# Nanobody designs against a bacterial TIGR04076 family protein

Target, a bacterial TIGR04076 family protein: MYLSAKTLKIRVYDIKGNCPIYKLNQIFYVKNGYILESDINLCMHSLASIMPYYIALSRGIDPRELNIGDKNNQAYVQCLDPCDKTKGGTVTFEITIENFN

Starting nanobody, numbered sequentially along the chain: DVQLVESGGGSVQAGGSLRLSCAASGRTSTIDAMAWFRQAPGKEREFVVAIRLILKEASYADSVKGRFTISVDNAKDTVYLQMNSLKPEDTAVYYCAAFFDFTEDRDEIDYWGLGTQVTVSS

Predicted structure:
């Protein structure tokens, strides 16, 4: 296995409405491009918003090239919850491409 | 909000060992990393060690590598600093710190503890 992938830090950046799962500023990670590391429960619906992007972001693709960010190392994705129909919360995640040694 | 409480400081002879603890309370699931800094009399506060709580990845200042070990308990609310082979130059007030957003610069500390004195005699 090739282990050159960037670590992704995923933070609960914003919550509109009432989310039963997440609280603001909670964090979890994608490590090695495929390992999900978390000390909190993760909502399966919200993970769907991350799925299209995590491979590219783990390889260091600039979020601006994916049209999901305004800087070269931070992406934003929104949970697919249709708030008006579910009466739930809408969560936006900030995904940081970490560039530690 | 997060509160940090240090314990375990004290006096020891050179070559001895001490174990510091830092207990975090409050919204601890928002903490990316916890760290120890130290400040000797008349000197700037300096980085000692940090650990990413979820990733359990630690980074040490060169001056303490091989002598100090950071660990975190299973509940991830308390970090420990095992200090072995202590030298007089390790004498300082040791501060626990918490980062909501840990970066390579280590300059955006969100919470500090009150500090615990470590004194190493010749």
């Amino acid at each position: 296995m090739y282990l050159s992938a960037k670590t992704l830090k995923i933070r609960v950046y914003d919550i509109k409405g009432n989310c039963p799962i997440y609280k603001l500023n909670q964090i979890f990670y994608v490590k090695n491009g495929y390992i999900l590391e978390s000390d909190i429960n993760l909502c399966m619906h919200s993970l769907a918003s991350i799925m299209p992007y995590y491979i590219a972001l783990s390889r260091g693709i600039d979020p601006r090239e994916l049209n999901i960010g305004d800087k070269n190392n931070q992406a934003y994705v929104q949970c697919l919850d249709p708030c008006d129909k579910t009466k739930g919360g809408t969560v936006t995640f900030e995904i940081t491409i970490e560039n530690f040694n | 909000d997060v509160q940090l409480v240090e314990s375990g400081g004290g006096s020891v002879q050179a070559g001895g060992s001490l174990r510091l603890s830092c207990a975090a309370s409050g919204r601890t699931s928002t903490i990316d990393a916890m760290a120890w800094f130290r400040q000797a009399p008349g000197k700037e506060r300096e980085f000692v060690v940090a650990i990413r709580l979820i990733l359990k990845e630690a980074s040490y200042a060169d001056s303490v590598k091989g002598r100090f070990t950071i660990s975190v308990d299973n509940a991830k609310d308390t970090v420990y600093l095992q200090m072995n082979s202590l030298k007089p130059e390790d004498t300082a007030v040791y501060y626990c710190a918490a980062f909501f957003d840990f970066t390579e610069d280590r300059d955006e500390i969100d919470y500090w503890g009150l500090g615990t004195q470590v004194t190493v005699s010749s």

All structures and changes in binding described here were computed, not measured.

1. The first mutant combined R52→S in CDR2 with F100→I and E104→L in CDR3. Binder R52 had formed a salt bridge with target E98 and a hydrogen bond with Y29, and lay against the target's F100, near K9. The binder's own F100 had grazed target R11, and E104 had rested on target F100. The combination was predicted to be strongly deleterious, and no reliable complex emerged. Serine probably could not replace arginine's reach and charge, though the three effects could not be separated.

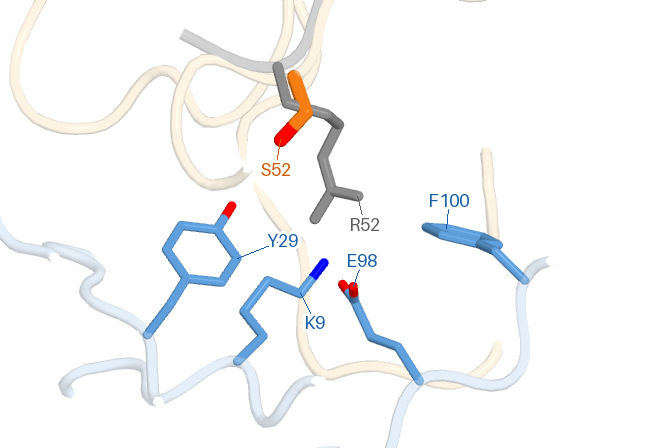
R52→S, overlaid on the earlier pose near target K9, Y29, E98 and F100, with the old side chain gray, the new one orange and target residues blue. Dashes in these pictures mark polar contacts in a single prediction; the description keeps to bonds found in a majority of the models.

2. Binder F100→L replaced the CDR3 ring that grazed target R11. This mutation was predicted to strengthen binding and was carried forward in the working design. Leucine made only glancing contact with target I27. Elsewhere, binder I54 gained contact with target S38, D32 moved away from the like-charged target E98, and T30 lost its packing on target N25. The benefit may have come from the binder settling differently, since leucine itself touched so little.

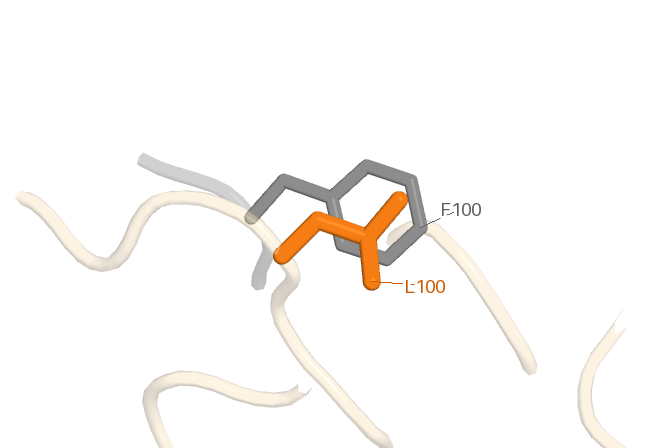
Binder F100→L, with no target residue close enough to be drawn.

3. E104→V changed a CDR3 residue that lay against target F100. The mutant came out behind the working design in the prediction. Valine packed on the same ring, so the contacts did not explain the loss, although glutamate's length or charge may have mattered.

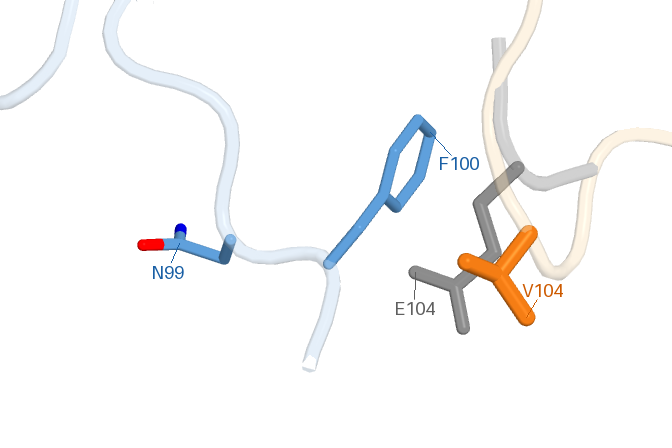
E104→V beside target N99 and F100.

4. F102→V, T103→S and R106→K were made together in CDR3. Binder F102 had packed on target F100 and hydrogen-bonded through its backbone to target K9. T103 had only brushed target F100, and R106 had no lasting contact. The set was expected to reduce affinity sharply. V102 merely skimmed target K9 and F100, S103 and K106 made no stable contact, and binder E104 came off the target ring. The loop appeared to have loosened, though this mutant alone could not show which mutation was responsible.

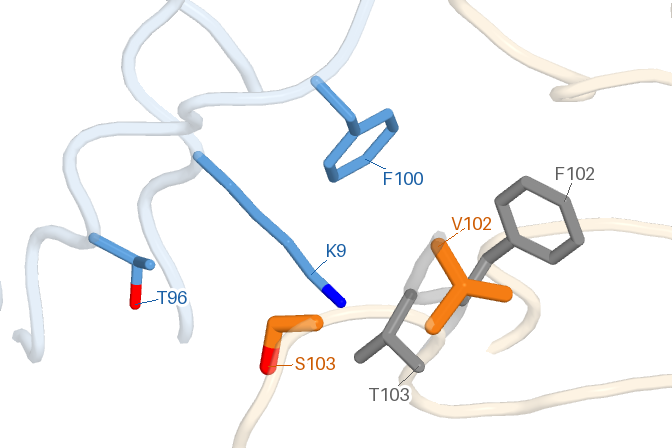
F102→V and T103→S with target K9, T96 and F100.

5. D32→E lengthened a CDR1 side chain that formed a salt bridge with target K9, packed on I27 and hydrogen-bonded to Y29. The change was predicted to be neutral and was not kept. Glutamate preserved all three interactions and added packing on K9, but lay near the negative target E98, while binder I54 lost contact with target I27, E37 and S38. The site seemed to accept either acid, with gains and losses cancelling.

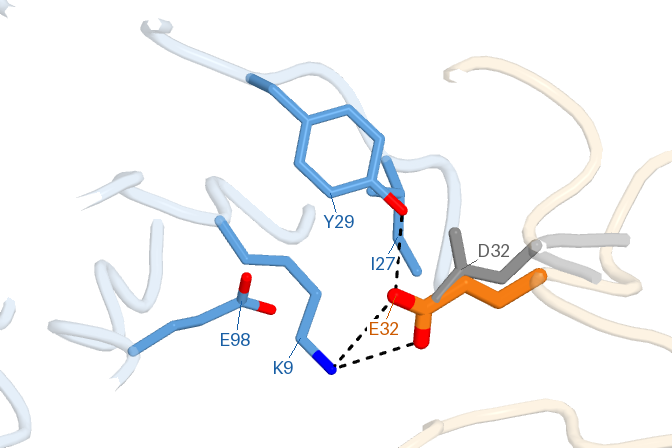
D32→E among target K9, I27, Y29 and E98.

6. F102→V was next made alone, at the CDR3 position that met target F100 with its ring and target K9 with its backbone. It was predicted to weaken binding greatly. Valine only grazed target K9 and E98, the backbone hydrogen bond disappeared, and binder E104 again left target F100. In this background, the larger ring probably held the loop against the target, and its removal could have accounted for mutant 4.

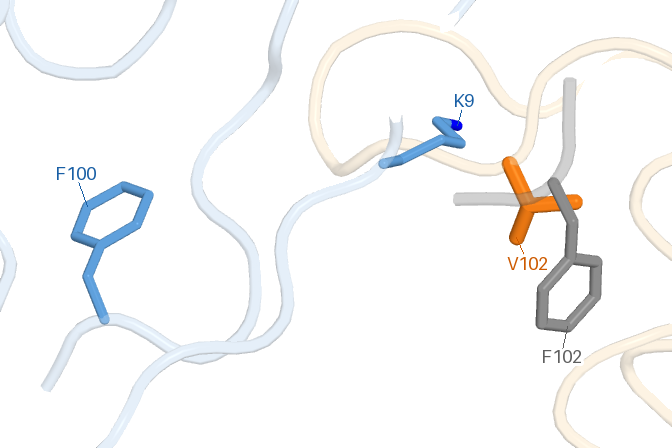
F102→V beside target K9 and F100.

7. S29→N altered a CDR1 residue that lightly touched target Q26 in the working design. The prediction showed essentially no change in binding, and serine was retained. Asparagine found no lasting partner, suggesting that this side chain contributed little in that pose.

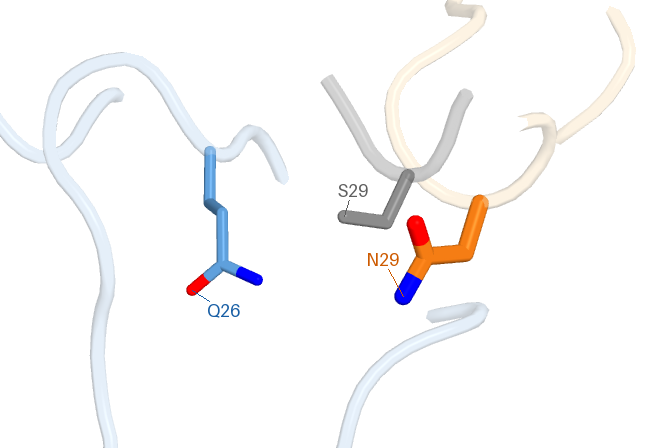
S29→N next to target Q26.

8. Binder L100→Y put a ring back in CDR3 where leucine brushed target I27. The mutation was predicted to be deleterious. The backbone at Y100 hydrogen-bonded to target K9 and R11, but binder F102 lost its own bond to K9, and D32 moved back toward target E98. As with the original phenylalanine, an aromatic side chain may have seated the loop less well than leucine did.

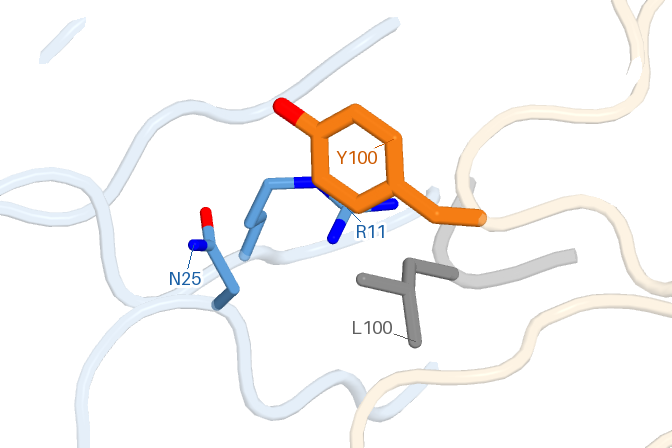
Binder L100→Y with target R11 and N25.

9. I54→G removed a CDR2 side chain that packed across target I27, Y29, E37, S38 and D39. The mutant fell far behind in the prediction and could not be placed on the target with confidence. Glycine left nothing to cover this broad patch and probably made the loop more flexible, which pointed to I54 as a central hydrophobic anchor.

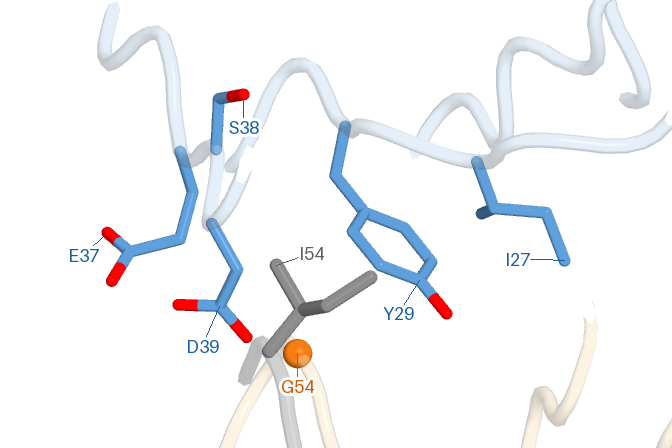
I54→G with target I27, Y29, E37, S38 and D39.

10. This mutant carried L55→K and E57→D in CDR2 and T103→A in CDR3. Binder L55 had packed on target Y29 and E37, E57 had formed a salt bridge with target K31, and T103 had skimmed target F100. A large loss of affinity was expected, and the binding pose was uncertain. Lysine may have been unwelcome near target K31, or aspartate too short to reach it, but no mutation was isolated.

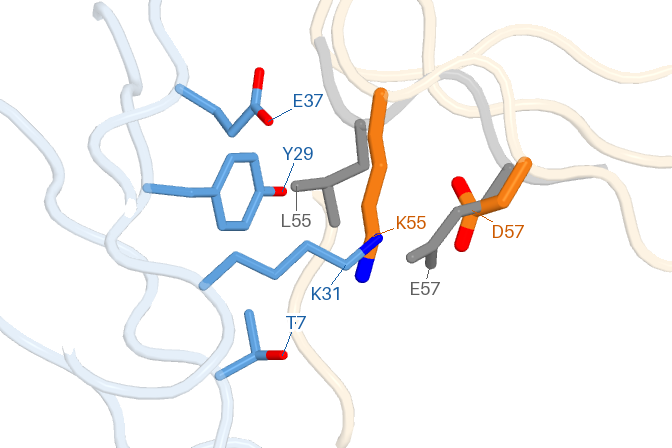
L55→K and E57→D, overlaid on the earlier pose, with target T7, Y29, K31 and E37.

11. L55→W enlarged the CDR2 residue that rested on target Y29 and E37. Binding was predicted to weaken severely, with no dependable model of the complex. Tryptophan was also hydrophobic, so its bulk and rigid shape were the likelier problems.

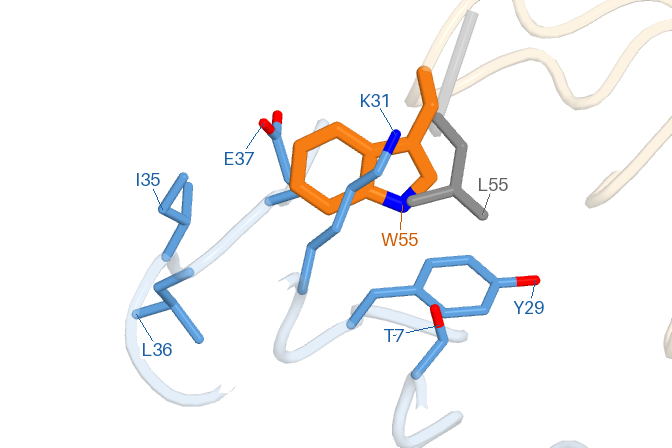
L55→W, overlaid on the earlier pose, with target T7, Y29, K31, I35, L36 and E37.

12. T30→L, E57→R and L100→Y changed one residue in each CDR. Binder T30 had lightly touched target L24 and N25, E57 had paired with target K31, and L100 had brushed target I27. Together they were predicted to be highly deleterious and gave no trustworthy pose. Y100 had already been unfavorable alone, and arginine facing K31 plausibly added repulsion. The effect of L30 remained unknown.

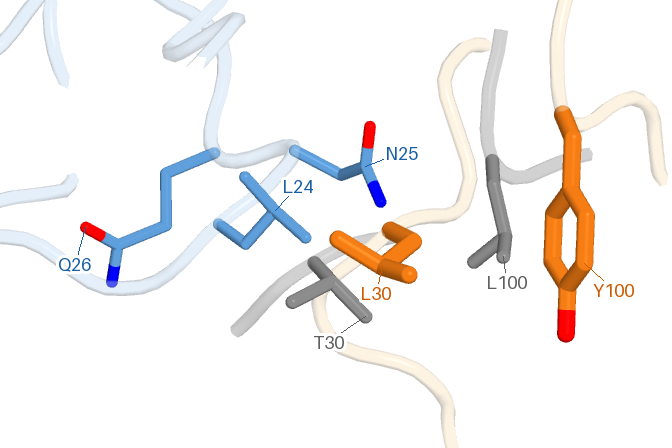
Binder T30→L and L100→Y, with target L24, N25 and Q26.

13. E104→K reversed the charge of the CDR3 residue lying on target F100. This was expected to reduce affinity. Lysine made no sustained contact, and binder R52 also lost its packing on target F100. Both valine and lysine had now ranked below glutamate, perhaps because a negative charge suited a loop that bound near target K9, although E104 itself formed no salt bridge with the target.

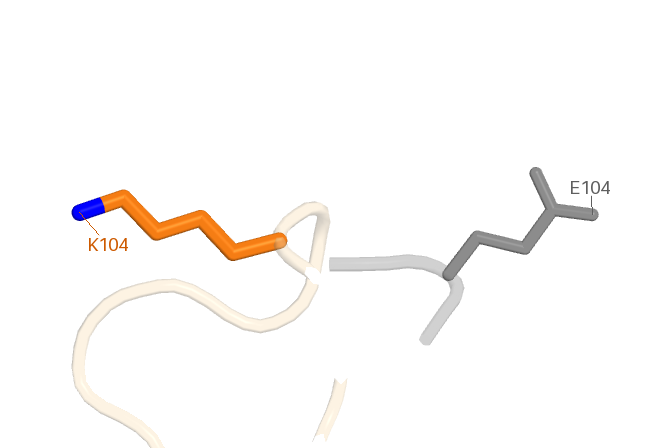
E104→K, with the old binder overlaid on the new pose and no target residue close enough to be drawn.

14. Binder L100→P placed a backbone-constraining residue in CDR3 where leucine grazed target I27. The working design stayed ahead of this mutant in the prediction. P100 gained a backbone hydrogen bond to target K9, and binder S29 gained one to target I27, but D32 lost its packing on I27 and I54 left target S38. Proline may have shifted the loop unfavorably. As with tyrosine, extra hydrogen bonds did not bring an improvement.

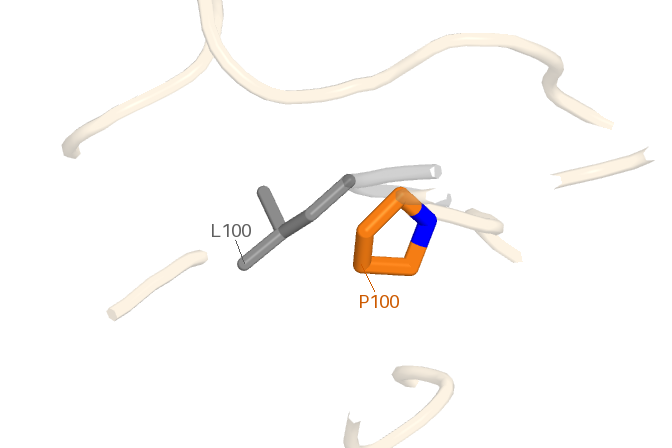
Binder L100→P, with no target residue close enough to be drawn.

15. L55→F introduced a ring smaller than tryptophan at the CDR2 position contacting target Y29 and E37. It was predicted to weaken binding markedly, and no convincing pose was found. The results for both aromatics suggested that this site suited leucine's compact, branched shape better than a flat ring.

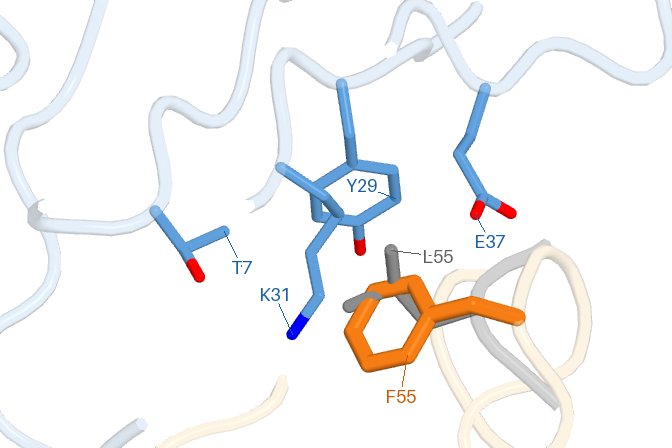
L55→F near target T7, Y29, K31 and E37.

16. I54→R put a long, positive side chain in CDR2 where isoleucine covered target I27, Y29 and E37 through D39. The mutation was predicted to be deleterious, though less so than glycine. Arginine packed on target Y29 and D39 and formed a salt bridge with D39, but gave up the other three contacts. Binder framework residue K76 lost its own bridge to D39, and R52 lost its hydrogen bond to Y29. The new charge pair apparently just replaced an existing one, at the cost of packing.

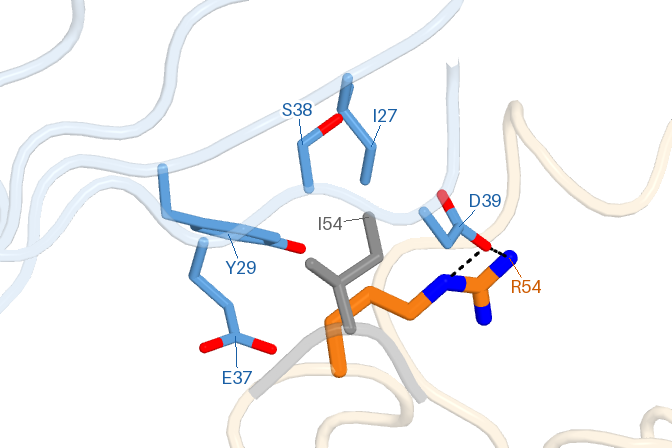
I54→R with target I27, Y29, E37, S38 and D39.

17. R52→K and E57→L in CDR2 were combined with D101→G in CDR3. These binder residues had formed salt bridges with target E98, K31 and K9, respectively, and R52 had also contacted target Y29 and F100. The mutant came out far behind in the prediction, without a well-defined pose. Removing two acids and shortening the arginine probably disrupted the charge pairing, but their individual shares were unknown.

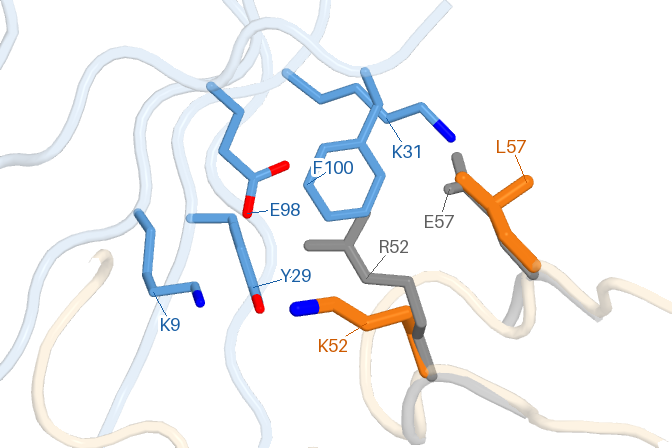
R52→K and E57→L, overlaid on the earlier pose, with target K9, Y29, K31, E98 and F100.

18. L53→P in CDR2 was combined with F102→V and T103→S in CDR3. Binder L53 had grazed target D39, F102 had engaged target K9 and F100, and T103 had brushed target F100. The combination was expected to enhance affinity, and all three mutations entered the working design. P53 made no lasting contact and S103 only a light one, but V102 now kept both the backbone bond to K9 and the packing on target F100. Binder S29 gained packing on target Q26 and a backbone bond to I27, and T30 packed on N25, while R52 lost its bond to Y29 and its packing on target F100. Since the same CDR3 pair had fared badly alongside R106→K, proline may have shaped CDR2 into a pose that accommodated valine. It was never tested alone.

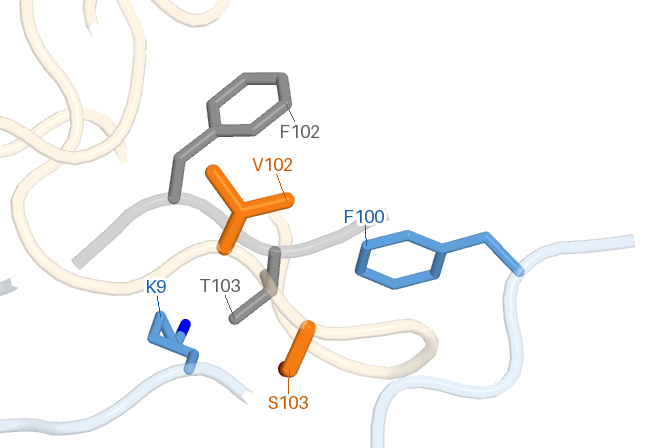
F102→V and T103→S beside target K9 and F100.

The best design overall was mutant 18, carrying L53→P, F100→L, F102→V and T103→S. It was predicted to bind far better than the starting nanobody, with moderate confidence in the modelled interface.

Final sequence: DVQLVESGGGSVQAGGSLRLSCAASGRTSTIDAMAWFRQAPGKEREFVVAIRPILKEASYADSVKGRFTISVDNAKDTVYLQMNSLKPEDTAVYYCAAFLDVSEDRDEIDYWGLGTQVTVSS

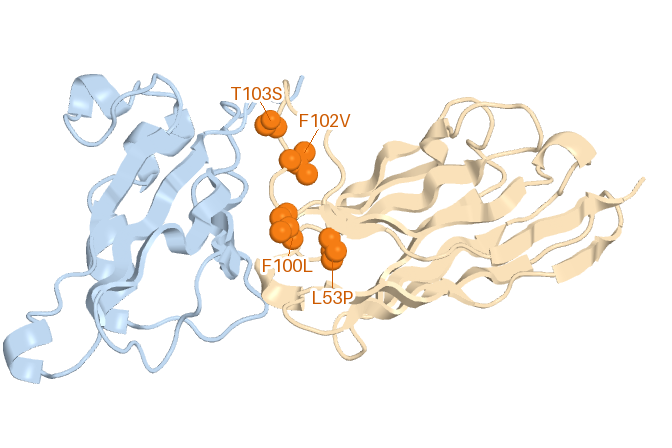
The final complex, with the target pale blue, the binder pale orange and side chains differing from the start shown as orange spheres.

The predictions favored aliphatic side chains in CDR2 over the target surface around I27, Y29 and E37 through D39. Isoleucine at binder position 54 and leucine at 55 gave the clearest support, whereas glycine or arginine at 54 and aromatics at 55 were unfavorable.

Around that patch, the favored designs paired opposite charges. Target K9 met binder D101 and an acid of either length at 32, and target E98 met binder R52. Binder R52, D101 and E57 were changed only in combinations, all strongly unfavorable, so the case for keeping each was indirect. CDR1 residues R27, S29 and T30 added contacts along target L24 through I27.

In CDR3, the predictions favored leucine over aromatics or proline at binder position 100, and glutamate over valine or lysine at 104. Position 102 did best when it both packed on target F100 and hydrogen-bonded through its backbone to target K9. Phenylalanine could do this, but valine did so only in the design with P53 and S103, so shrinking that side chain on its own was a change to avoid.